Client: The target is the transcription antitermination protein NusB from Pseudoalteromonas translucida: MKPAARRKARILALQAIYSWQLSGNAIADIEQQMLIENDVTKIDVEYFKDLASGVAVNYKQLDEAVSPHLTRPFDELDMVERAILRLSSYELKFREDVPYKVAINESIELAKMFGAEDSHKFVNGVLDKAVKHLRK

The starting nanobody, numbered sequentially, is: DVQLVESGGGLVQAGGSLRLSCAASGFTFSGADGYWGRQAPGKGREWVSGIAGVGGSKAYASSVKGRFTISRDNAKNTLYLQMNNLKPEDTALYYCARWTYNSTDGPYWGQGTQVTVSS

Here is the predicted structure of the unmutated complex.
Amino acid sequence: MKPAARRKARILALQAIYSWQLSGNAIADIEQQMLIENDVTKIDVEYFKDLASGVAVNYKQLDEAVSPHLTRPFDELDMVERAILRLSSYELKFREDVPYKVAINESIELAKMFGAEDSHKFVNGVLDKAVKHLRK
Amino acid sequence: DVQLVESGGGLVQAGGSLRLSCAASGFTFSGADGYWGRQAPGKGREWVSGIAGVGGSKAYASSVKGRFTISRDNAKNTLYLQMNNLKPEDTALYYCARWTYNSTDGPYWGQGTQVTVSS
């Protein structure tokens, strides 16, 4: 699938993960609603589903991998930053077809798009330290 | 057309309260996640609070927890932010957003309402 279609899948997956974190609703229901409401012709739908569902299934181990590198408690993270860390940690751990520098760079772009002014620096600092654990 | 219009900002003394409103048209907040953010002078956008579209679960940035309350009135299609015990560091342009399911370019943002807290 084209890189642009995967980038759109990450943007959509971030939104799904954010909604899941707030609501506690089943991720599959959130995915279905989002696919109904979006033009999916230019989106890598299977990649979107993998990221969103993969985070929902694996979030505990993903959170454990990044928690030692946080400058504040996980529960005090901005909900957008939390979603980005979970998405990118999932990519690093489970998507060996994605080079780790690509996964981290894409998380920085999500942080620039959705996060606070310094969110991308925060995300980069955490993931750079966590990648040794996540990618092995 | 999706539109978000914030109101209720103004000048208030430290320790005071304000209630912000975000009126939506072109979509309904029922089933959609609500979002309040703010941007202080010379700083980037900061997430403040969110409310889930279904179930109504709420979350807050640590800097405002205990002082701010997000709420939604689905009949009026309006998102609210009650701000109590305001501090000078709360001075910012406050705007709401909806994470829309038909946009892969990011959330839709309102134009914002200014809150200025004097010491």
């Amino acid at each position: 699938m084209k890189p642009a279609a995967r980038r759109k899948a990450r943007i959509l997956a971030l939104q799904a993960i954010y909604s899941w974190q707030l609501s506690g609703n089943a991720i599959a229901d959130i995915e279905q609603q989002m696919l109904i409401e979006n033009d999916v012709t230019k989106i890598d739908v299977e990649y979107f589903k993998d990221l969103a569902s993969g985070v929902a299934v694996n979030y505990k181990q993903l959170d454990e991998a990044v928690s030692p590198h946080l400058t504040r408690p996980f529960d005090e993270l901005d909900m957008v930053e939390r979603a980005i860390l979970r998405l990118s940690s999932y990519e690093l751990k489970f998507r060996e077809d994605v080079p780790y520098k690509v996964a981290i760079n894409e998380s920085i772009e999500l942080a620039k798009m959705f996060g606070a002014e310094d969110s991308h620096k925060f995300v980069n600092g955490v993931l750079d330290k966590a990648v040794k654990h996540l990618r092995k | 057309d999706v539109q978000l219009v914030e109101s209720g900002g103004g000048l208030v003394q430290a320790g005071g309260s304000l209630r912000l409103s975000c009126a939506a048209s072109g979509f309904t907040f029922s089933g959609a996640d609500g979002y309040w953010g703010r941007q202080a002078p010379g700083k980037g956008r900061e997430w403040v609070s969110g409310i889930a579209g279904v179930g109504g679960s709420k979350a807050y940035a640590s800097s405002v927890k205990g002082r701010f309350t997000i709420s939604r009135d689905n009949a009026k299609n309006t998102l609210y932010l009650q701000m109590n015990n305001l501090k000078p560091e709360d001075t910012a342009l406050y705007y709401c957003a909806r994470w829309t399911y038909n946009s892969t370019d990011g959330p839709y943002w309102g134009q914002g309402t200014q809150v200025t807290v004097s010491s």

Consultant: All structures and binding effects here come from computed models of the complex, not from measurements.

Client: What does S103Y/P107V do in the nanobody's CDR3?

Consultant: Ser103 hydrogen-bonds through its backbone to target Gln15 and Asn38, and Pro107 rests on target Phe114. The candidate ranks about the same, so the starting design remains the template. Tyr103 lies against target Lys8, Ile11, Leu12, Asn38 and Ile43, but Val107 leaves Phe114, so the changes may cancel.

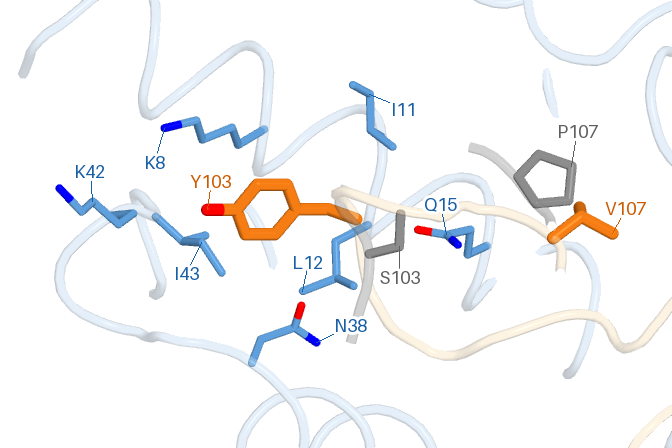
S103Y/P107V near target Lys8, Ile11, Asn38 and Ile43, with old side chains gray, new ones orange and target residues blue. The close-ups each come from a single predicted structure, whose polar contacts are dashed; the discussion ignores those that don't recur across predictions.

Client: And S57F/T104W?

Consultant: CDR2's Ser57 grazes target Leu22 and Ser23, while Thr104 hydrogen-bonds to target Lys8 and touches Leu12 and Ile43. The predicted loss is large. No reliable binding pose emerges, so crowding by the two aromatics is only a guess.

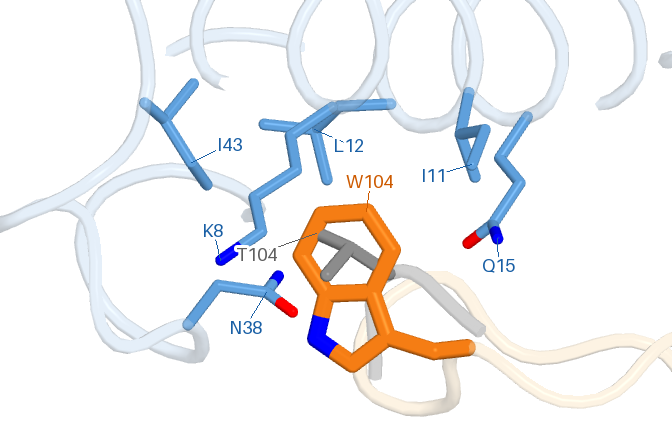
T104W beside target Lys8, Leu12 and Ile43.

Client: How about W99M/T104D?

Consultant: Trp99 sits against target Tyr18, Val80 and Phe114, and Thr104 has its bond to target Lys8. Predicted affinity increases, and this becomes the template. Met99 keeps Tyr18 and Phe114, Asp104 forms a salt bridge with Lys8, and binder Thr100 and Tyr101 gain hydrogen bonds to target Gln15. Charge pairing may help, and flexible methionine may let the loop settle, but neither mutation is tested alone.

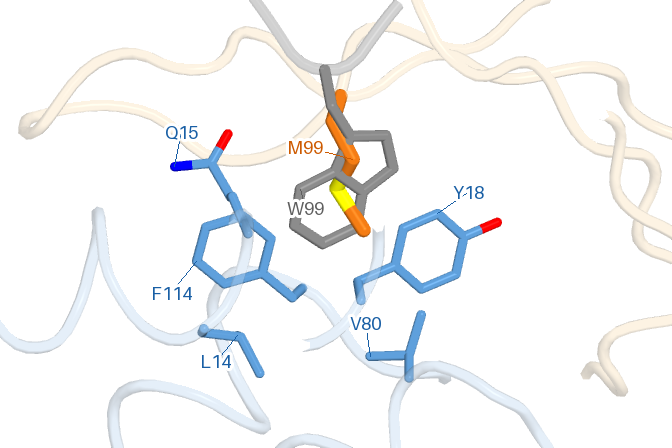
W99M among target Tyr18, Val80 and Phe114.

Client: What happens with Y101L/N102Y?

Consultant: Both original backbones bond to target Gln15; Tyr101 also bonds to target Asn38 and leans on Gln15 and Met34. This candidate ranks worse. Tyr102 reaches the target's Ile11, Leu12 and Ile43 patch, but binder Thr100 loses its Gln15 bonds, suggesting that the added packing displaces useful polar contacts.

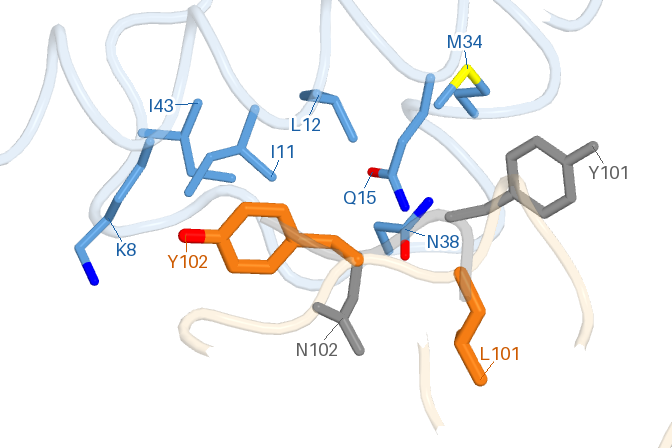
Y101L/N102Y with target Leu12, Gln15, Met34 and Asn38.

Client: And T100G/N102S?

Consultant: Thr100 holds target Gln15 by side chain and backbone, Asn102 by backbone alone. The pair underperforms in silico. Both backbone bonds survive, but glycine has no hydroxyl to offer, and binder Tyr101 lets go of Gln15. A looser grip on that glutamine is the likely cost.

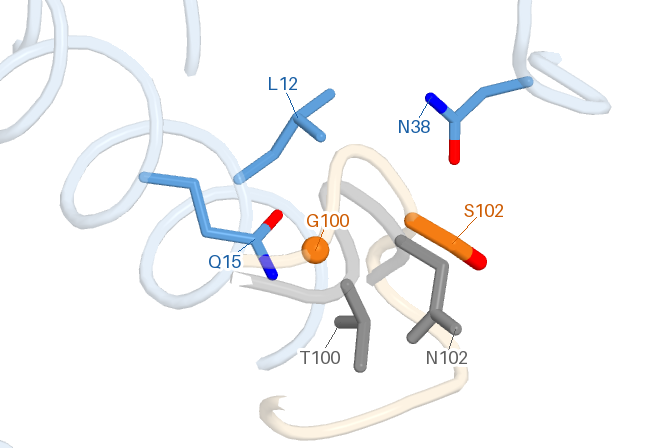
T100G/N102S near target Leu12, Gln15 and Asn38.

Client: What of I51R/N102T/G106V?

Consultant: Ile51 brushes target Leu22, Gly106 skims target Met113 and Phe114, and Asn102 has its Gln15 bond. Predicted affinity decreases sharply. Thr102 keeps that bond, Arg51 stays marginal and Val106 makes no lasting contact, which hardly explains so large a drop.

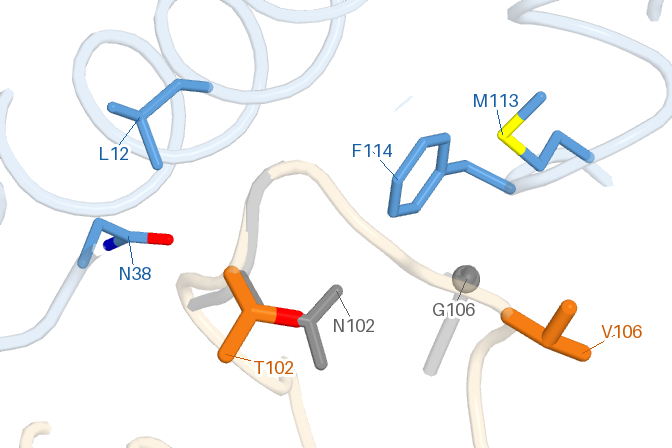
N102T/G106V with target Leu12, Asn38, Met113 and Phe114.

Client: How does M99Y/S103D fare?

Consultant: Met99 lies on target Tyr18 and Phe114; Ser103 touches target Lys8 and Ile43 and bonds to Asn38. It ranks far worse, with no dependable pose. A rigid ring at 99 or a charge beside Ile43 could be responsible.

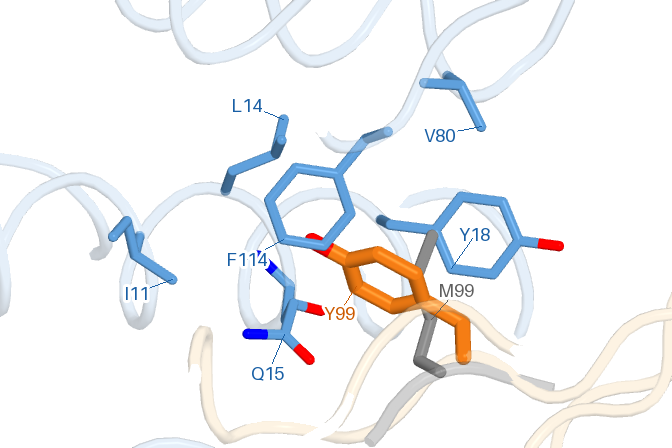
M99Y laid onto the template's pose, near target Tyr18, Val80 and Phe114.

Client: And N102D/S103A?

Consultant: The backbones of Asn102 and Ser103 bond to target Gln15 and Asn38, respectively. Predicted affinity is essentially unchanged, and the template stays. Both bonds persist, and Ala103 fits against target Lys8 and Ile43 as serine does, so the hydroxyl seems dispensable.

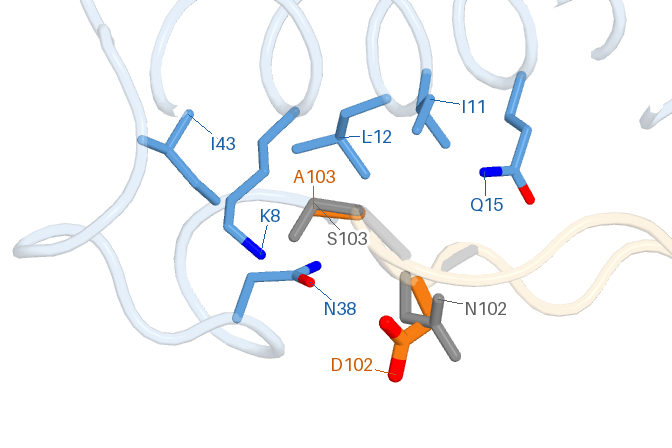
N102D/S103A beside target Lys8, Gln15, Asn38 and Ile43.

Client: What about A59V/S103D/D105Q?

Consultant: Ala59 lightly touches target Leu22 and Met79, Ser103 holds Asn38, and Asp105 skirts target Ile11, Gln15, Met113 and Phe114. The result is a large predicted loss. Val59 meets Leu22 and Gln105 remains peripheral, but Asp103 loses serine's packing and backbone bond. Aspartate may suit this partly hydrophobic spot poorly, though it is never changed alone.

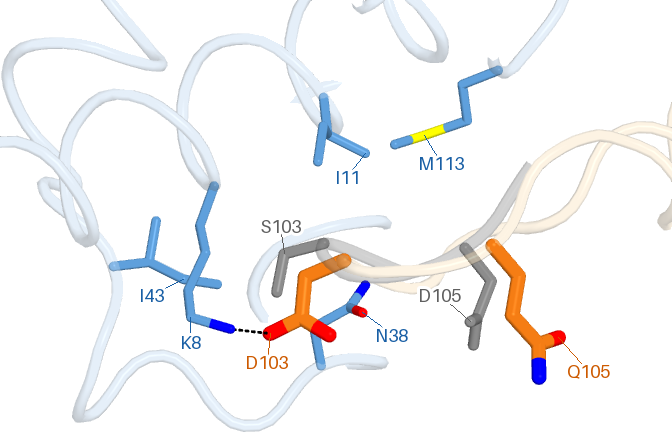
S103D/D105Q near target Ile11, Asn38, Ile43 and Met113.

Client: What does V54S/G55N do in CDR2?

Consultant: Val54 only grazes target Ser23 and Asn25, and Gly55 has no stable partner. This candidate outperforms the template in silico and replaces it. Both new residues hydrogen-bond to Asn25, and Asn55 also nestles against Ser23, bonding to its backbone. Small polar side chains appear to match this polar edge.

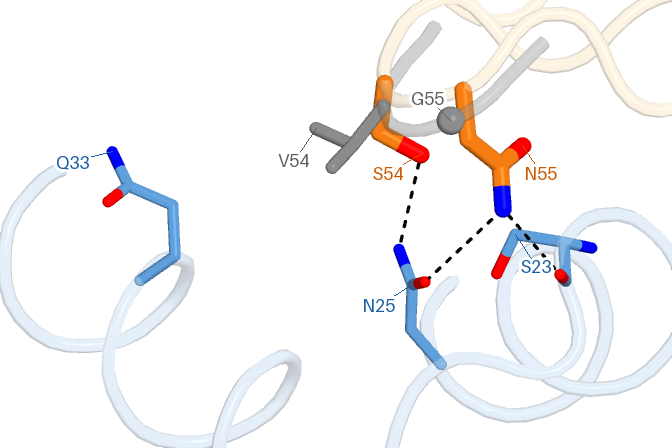
V54S/G55N beside target Ser23 and Asn25.

Client: And N102Y/P107L?

Consultant: Asn102 bonds to target Gln15, and Pro107 covers target Phe114. Predicted affinity decreases. The replacements preserve both contacts, but framework Trp47 loses its hydrogen bond to target Tyr18, perhaps because the extra bulk shifts the nanobody.

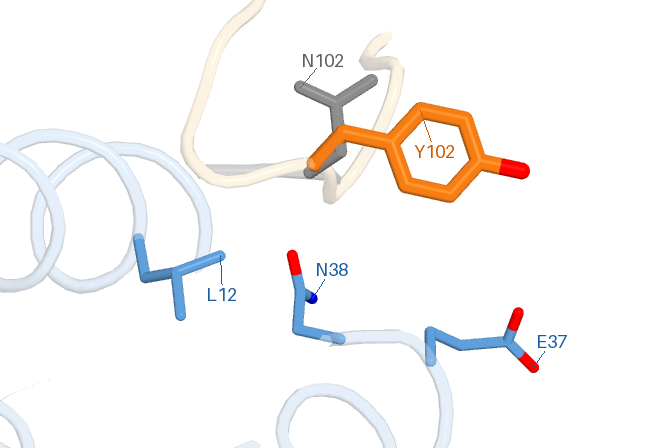
N102Y near target Leu12, Glu37 and Asn38.

Client: How about S57A/Y101L/G106P?

Consultant: Ser57 and Gly106 make only glancing contacts, whereas Tyr101 lies against target Gln15, Ser19 and Met34, its backbone bonding to Gln15 and Asn38. The combination ranks worse. Leu101 touches target Gln33 and Met34 and keeps Asn38, but gives up Gln15 and Ser19. That may matter, as may proline's constraint on the loop.

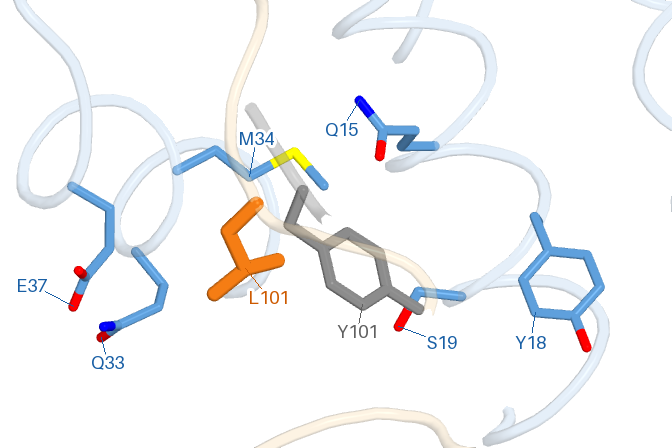
Y101L among target Gln15, Ser19, Gln33 and Met34.

Client: What comes of G34M/Y101T/N102S?

Consultant: CDR1's Gly34 has no steady contact, while Tyr101 and Asn102 both engage target Gln15. There is a predicted gain, making this the template. Thr101 retains target Met34 and Asn38 and adds a hydrogen bond to Glu37. Ser102 keeps Gln15 and binder Asp105 gains a backbone bond to it, though binder Asp33 loses its bond to target Ser19. The binder's own Met34 stays off the target. Threonine's short polar side chain plausibly helps, but the credit cannot be divided.

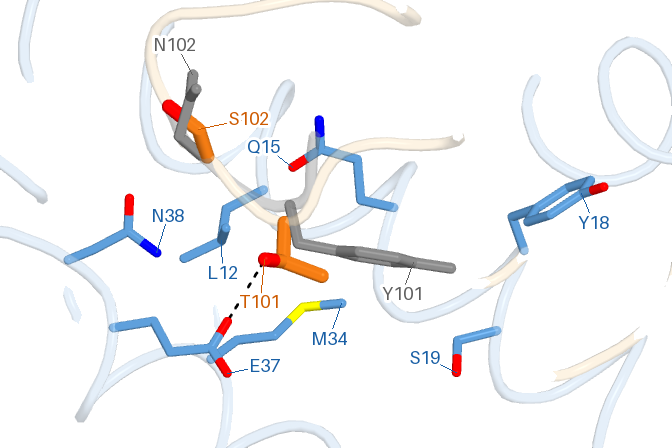
Y101T/N102S with target Gln15, Met34, Glu37 and Asn38.

Client: And S57A/S103A/G106P?

Consultant: Ser57 now rests on target Ser23, Ser103 on Lys8 and Ile43, and Gly106 skims Met113 and Phe114. The candidate underperforms in silico. Ala103 keeps the bond to target Asn38, but Ala57 and Pro106 draw back, and binder Asp105 loses Gln15. Proline may be distorting the neighbouring backbone.

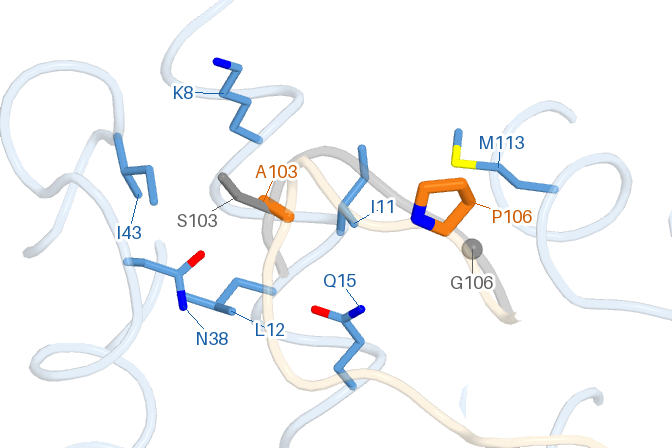
S103A/G106P near target Lys8, Ile11, Gln15 and Met113.

Client: What about A59I/M99F/D105I?

Consultant: Ala59 brushes target Leu22 and Met79, Met99 contacts Tyr18 and Phe114, and Asp105 bonds to Gln15. Predicted affinity decreases steeply. Ile59 and Phe99 both add packing, yet Ile105 and binder Thr100 lose their backbone bonds to target Gln15. More hydrophobic contact apparently cannot make up for that network.

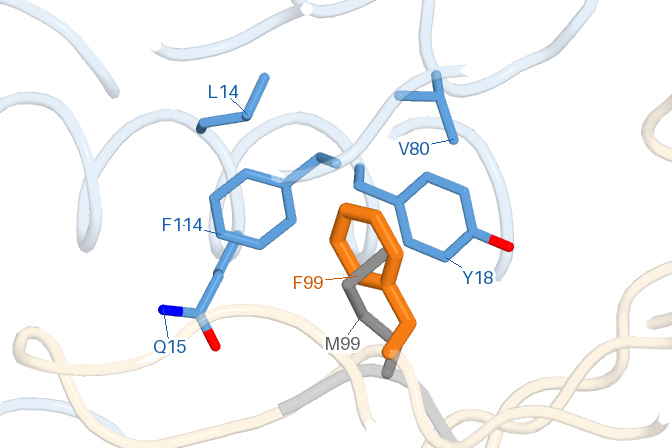
M99F among target Gln15, Tyr18, Val80 and Phe114.

Client: How does S57A/S103A compare?

Consultant: Ser57 touches target Ser23, and Ser103 meets target Lys8, Ile43 and Asn38. It ranks about level with the template, which stays. The alanines preserve these contacts, pointing to G106P as the cause of the predicted loss with S57A/S103A/G106P.

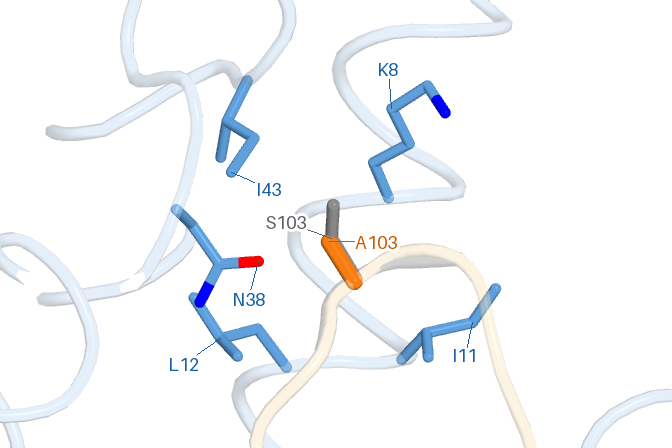
S103A beside target Lys8, Asn38 and Ile43.

Client: And S57A/T100G/S103A?

Consultant: The serines start with those same contacts, and Thr100 grips target Gln15 by hydroxyl and backbone. This one ranks worse. Gly100 scarcely reaches Gln15, and since the alanine pair is neutral, T100G looks responsible, probably through lost bonding and added flexibility.

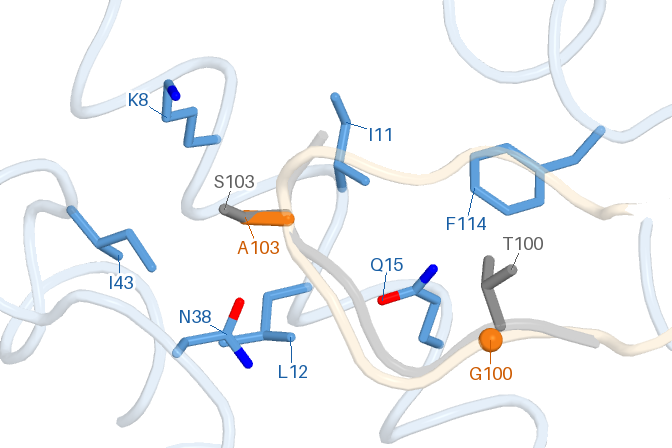
T100G/S103A near target Lys8, Gln15 and Asn38.

Client: Which design is best overall?

Consultant: The one combining W99M/T104D, V54S/G55N and G34M/Y101T/N102S ranks far better than the start, with a confidently predicted interface: DVQLVESGGGLVQAGGSLRLSCAASGFTFSGADMYWGRQAPGKGREWVSGIAGSNGSKAYASSVKGRFTISRDNAKNTLYLQMNNLKPEDTALYYCARMTTSSDDGPYWGQGTQVTVSS

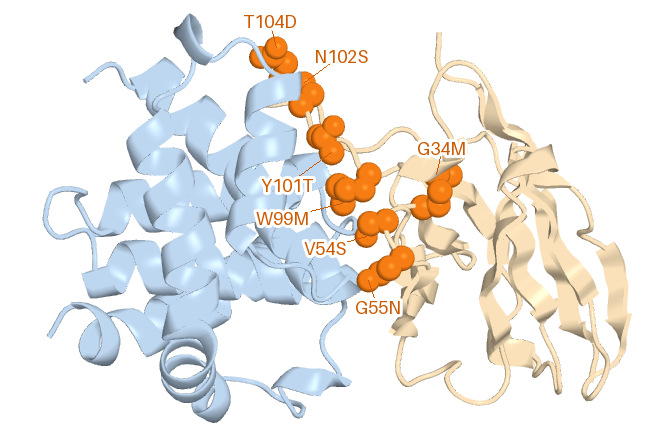
The final complex, with the target pale blue, the binder pale orange and mutated side chains as orange spheres.

Client: So what does this target want from a binder?

Consultant: The predictions favor a CDR3 whose backbone hydrogen-bonds to target Gln15 and Asn38, supported by Thr100's hydroxyl. Around it, they favor flexible Met99 against target Tyr18 and Phe114, polar Thr101 by Glu37, and acidic Asp104 opposite Lys8, although these arrived with other mutations. Small polar residues suit binder position 102, and serine or alanine suffices at 103. Elsewhere on the binder, Ser54 and Asn55 match the target's Ser23 and Asn25 edge, Trp47 bonds to Tyr18, and Pro107 covers Phe114.

The predictions most clearly disfavor glycine at 100 and proline at 106. Aspartate at 103, tyrosine or phenylalanine at 99, leucine at 101 and tryptophan at 104 are suspect, but only from combined mutations. Extra packing brings no predicted gain when it costs hydrogen bonds to target Gln15.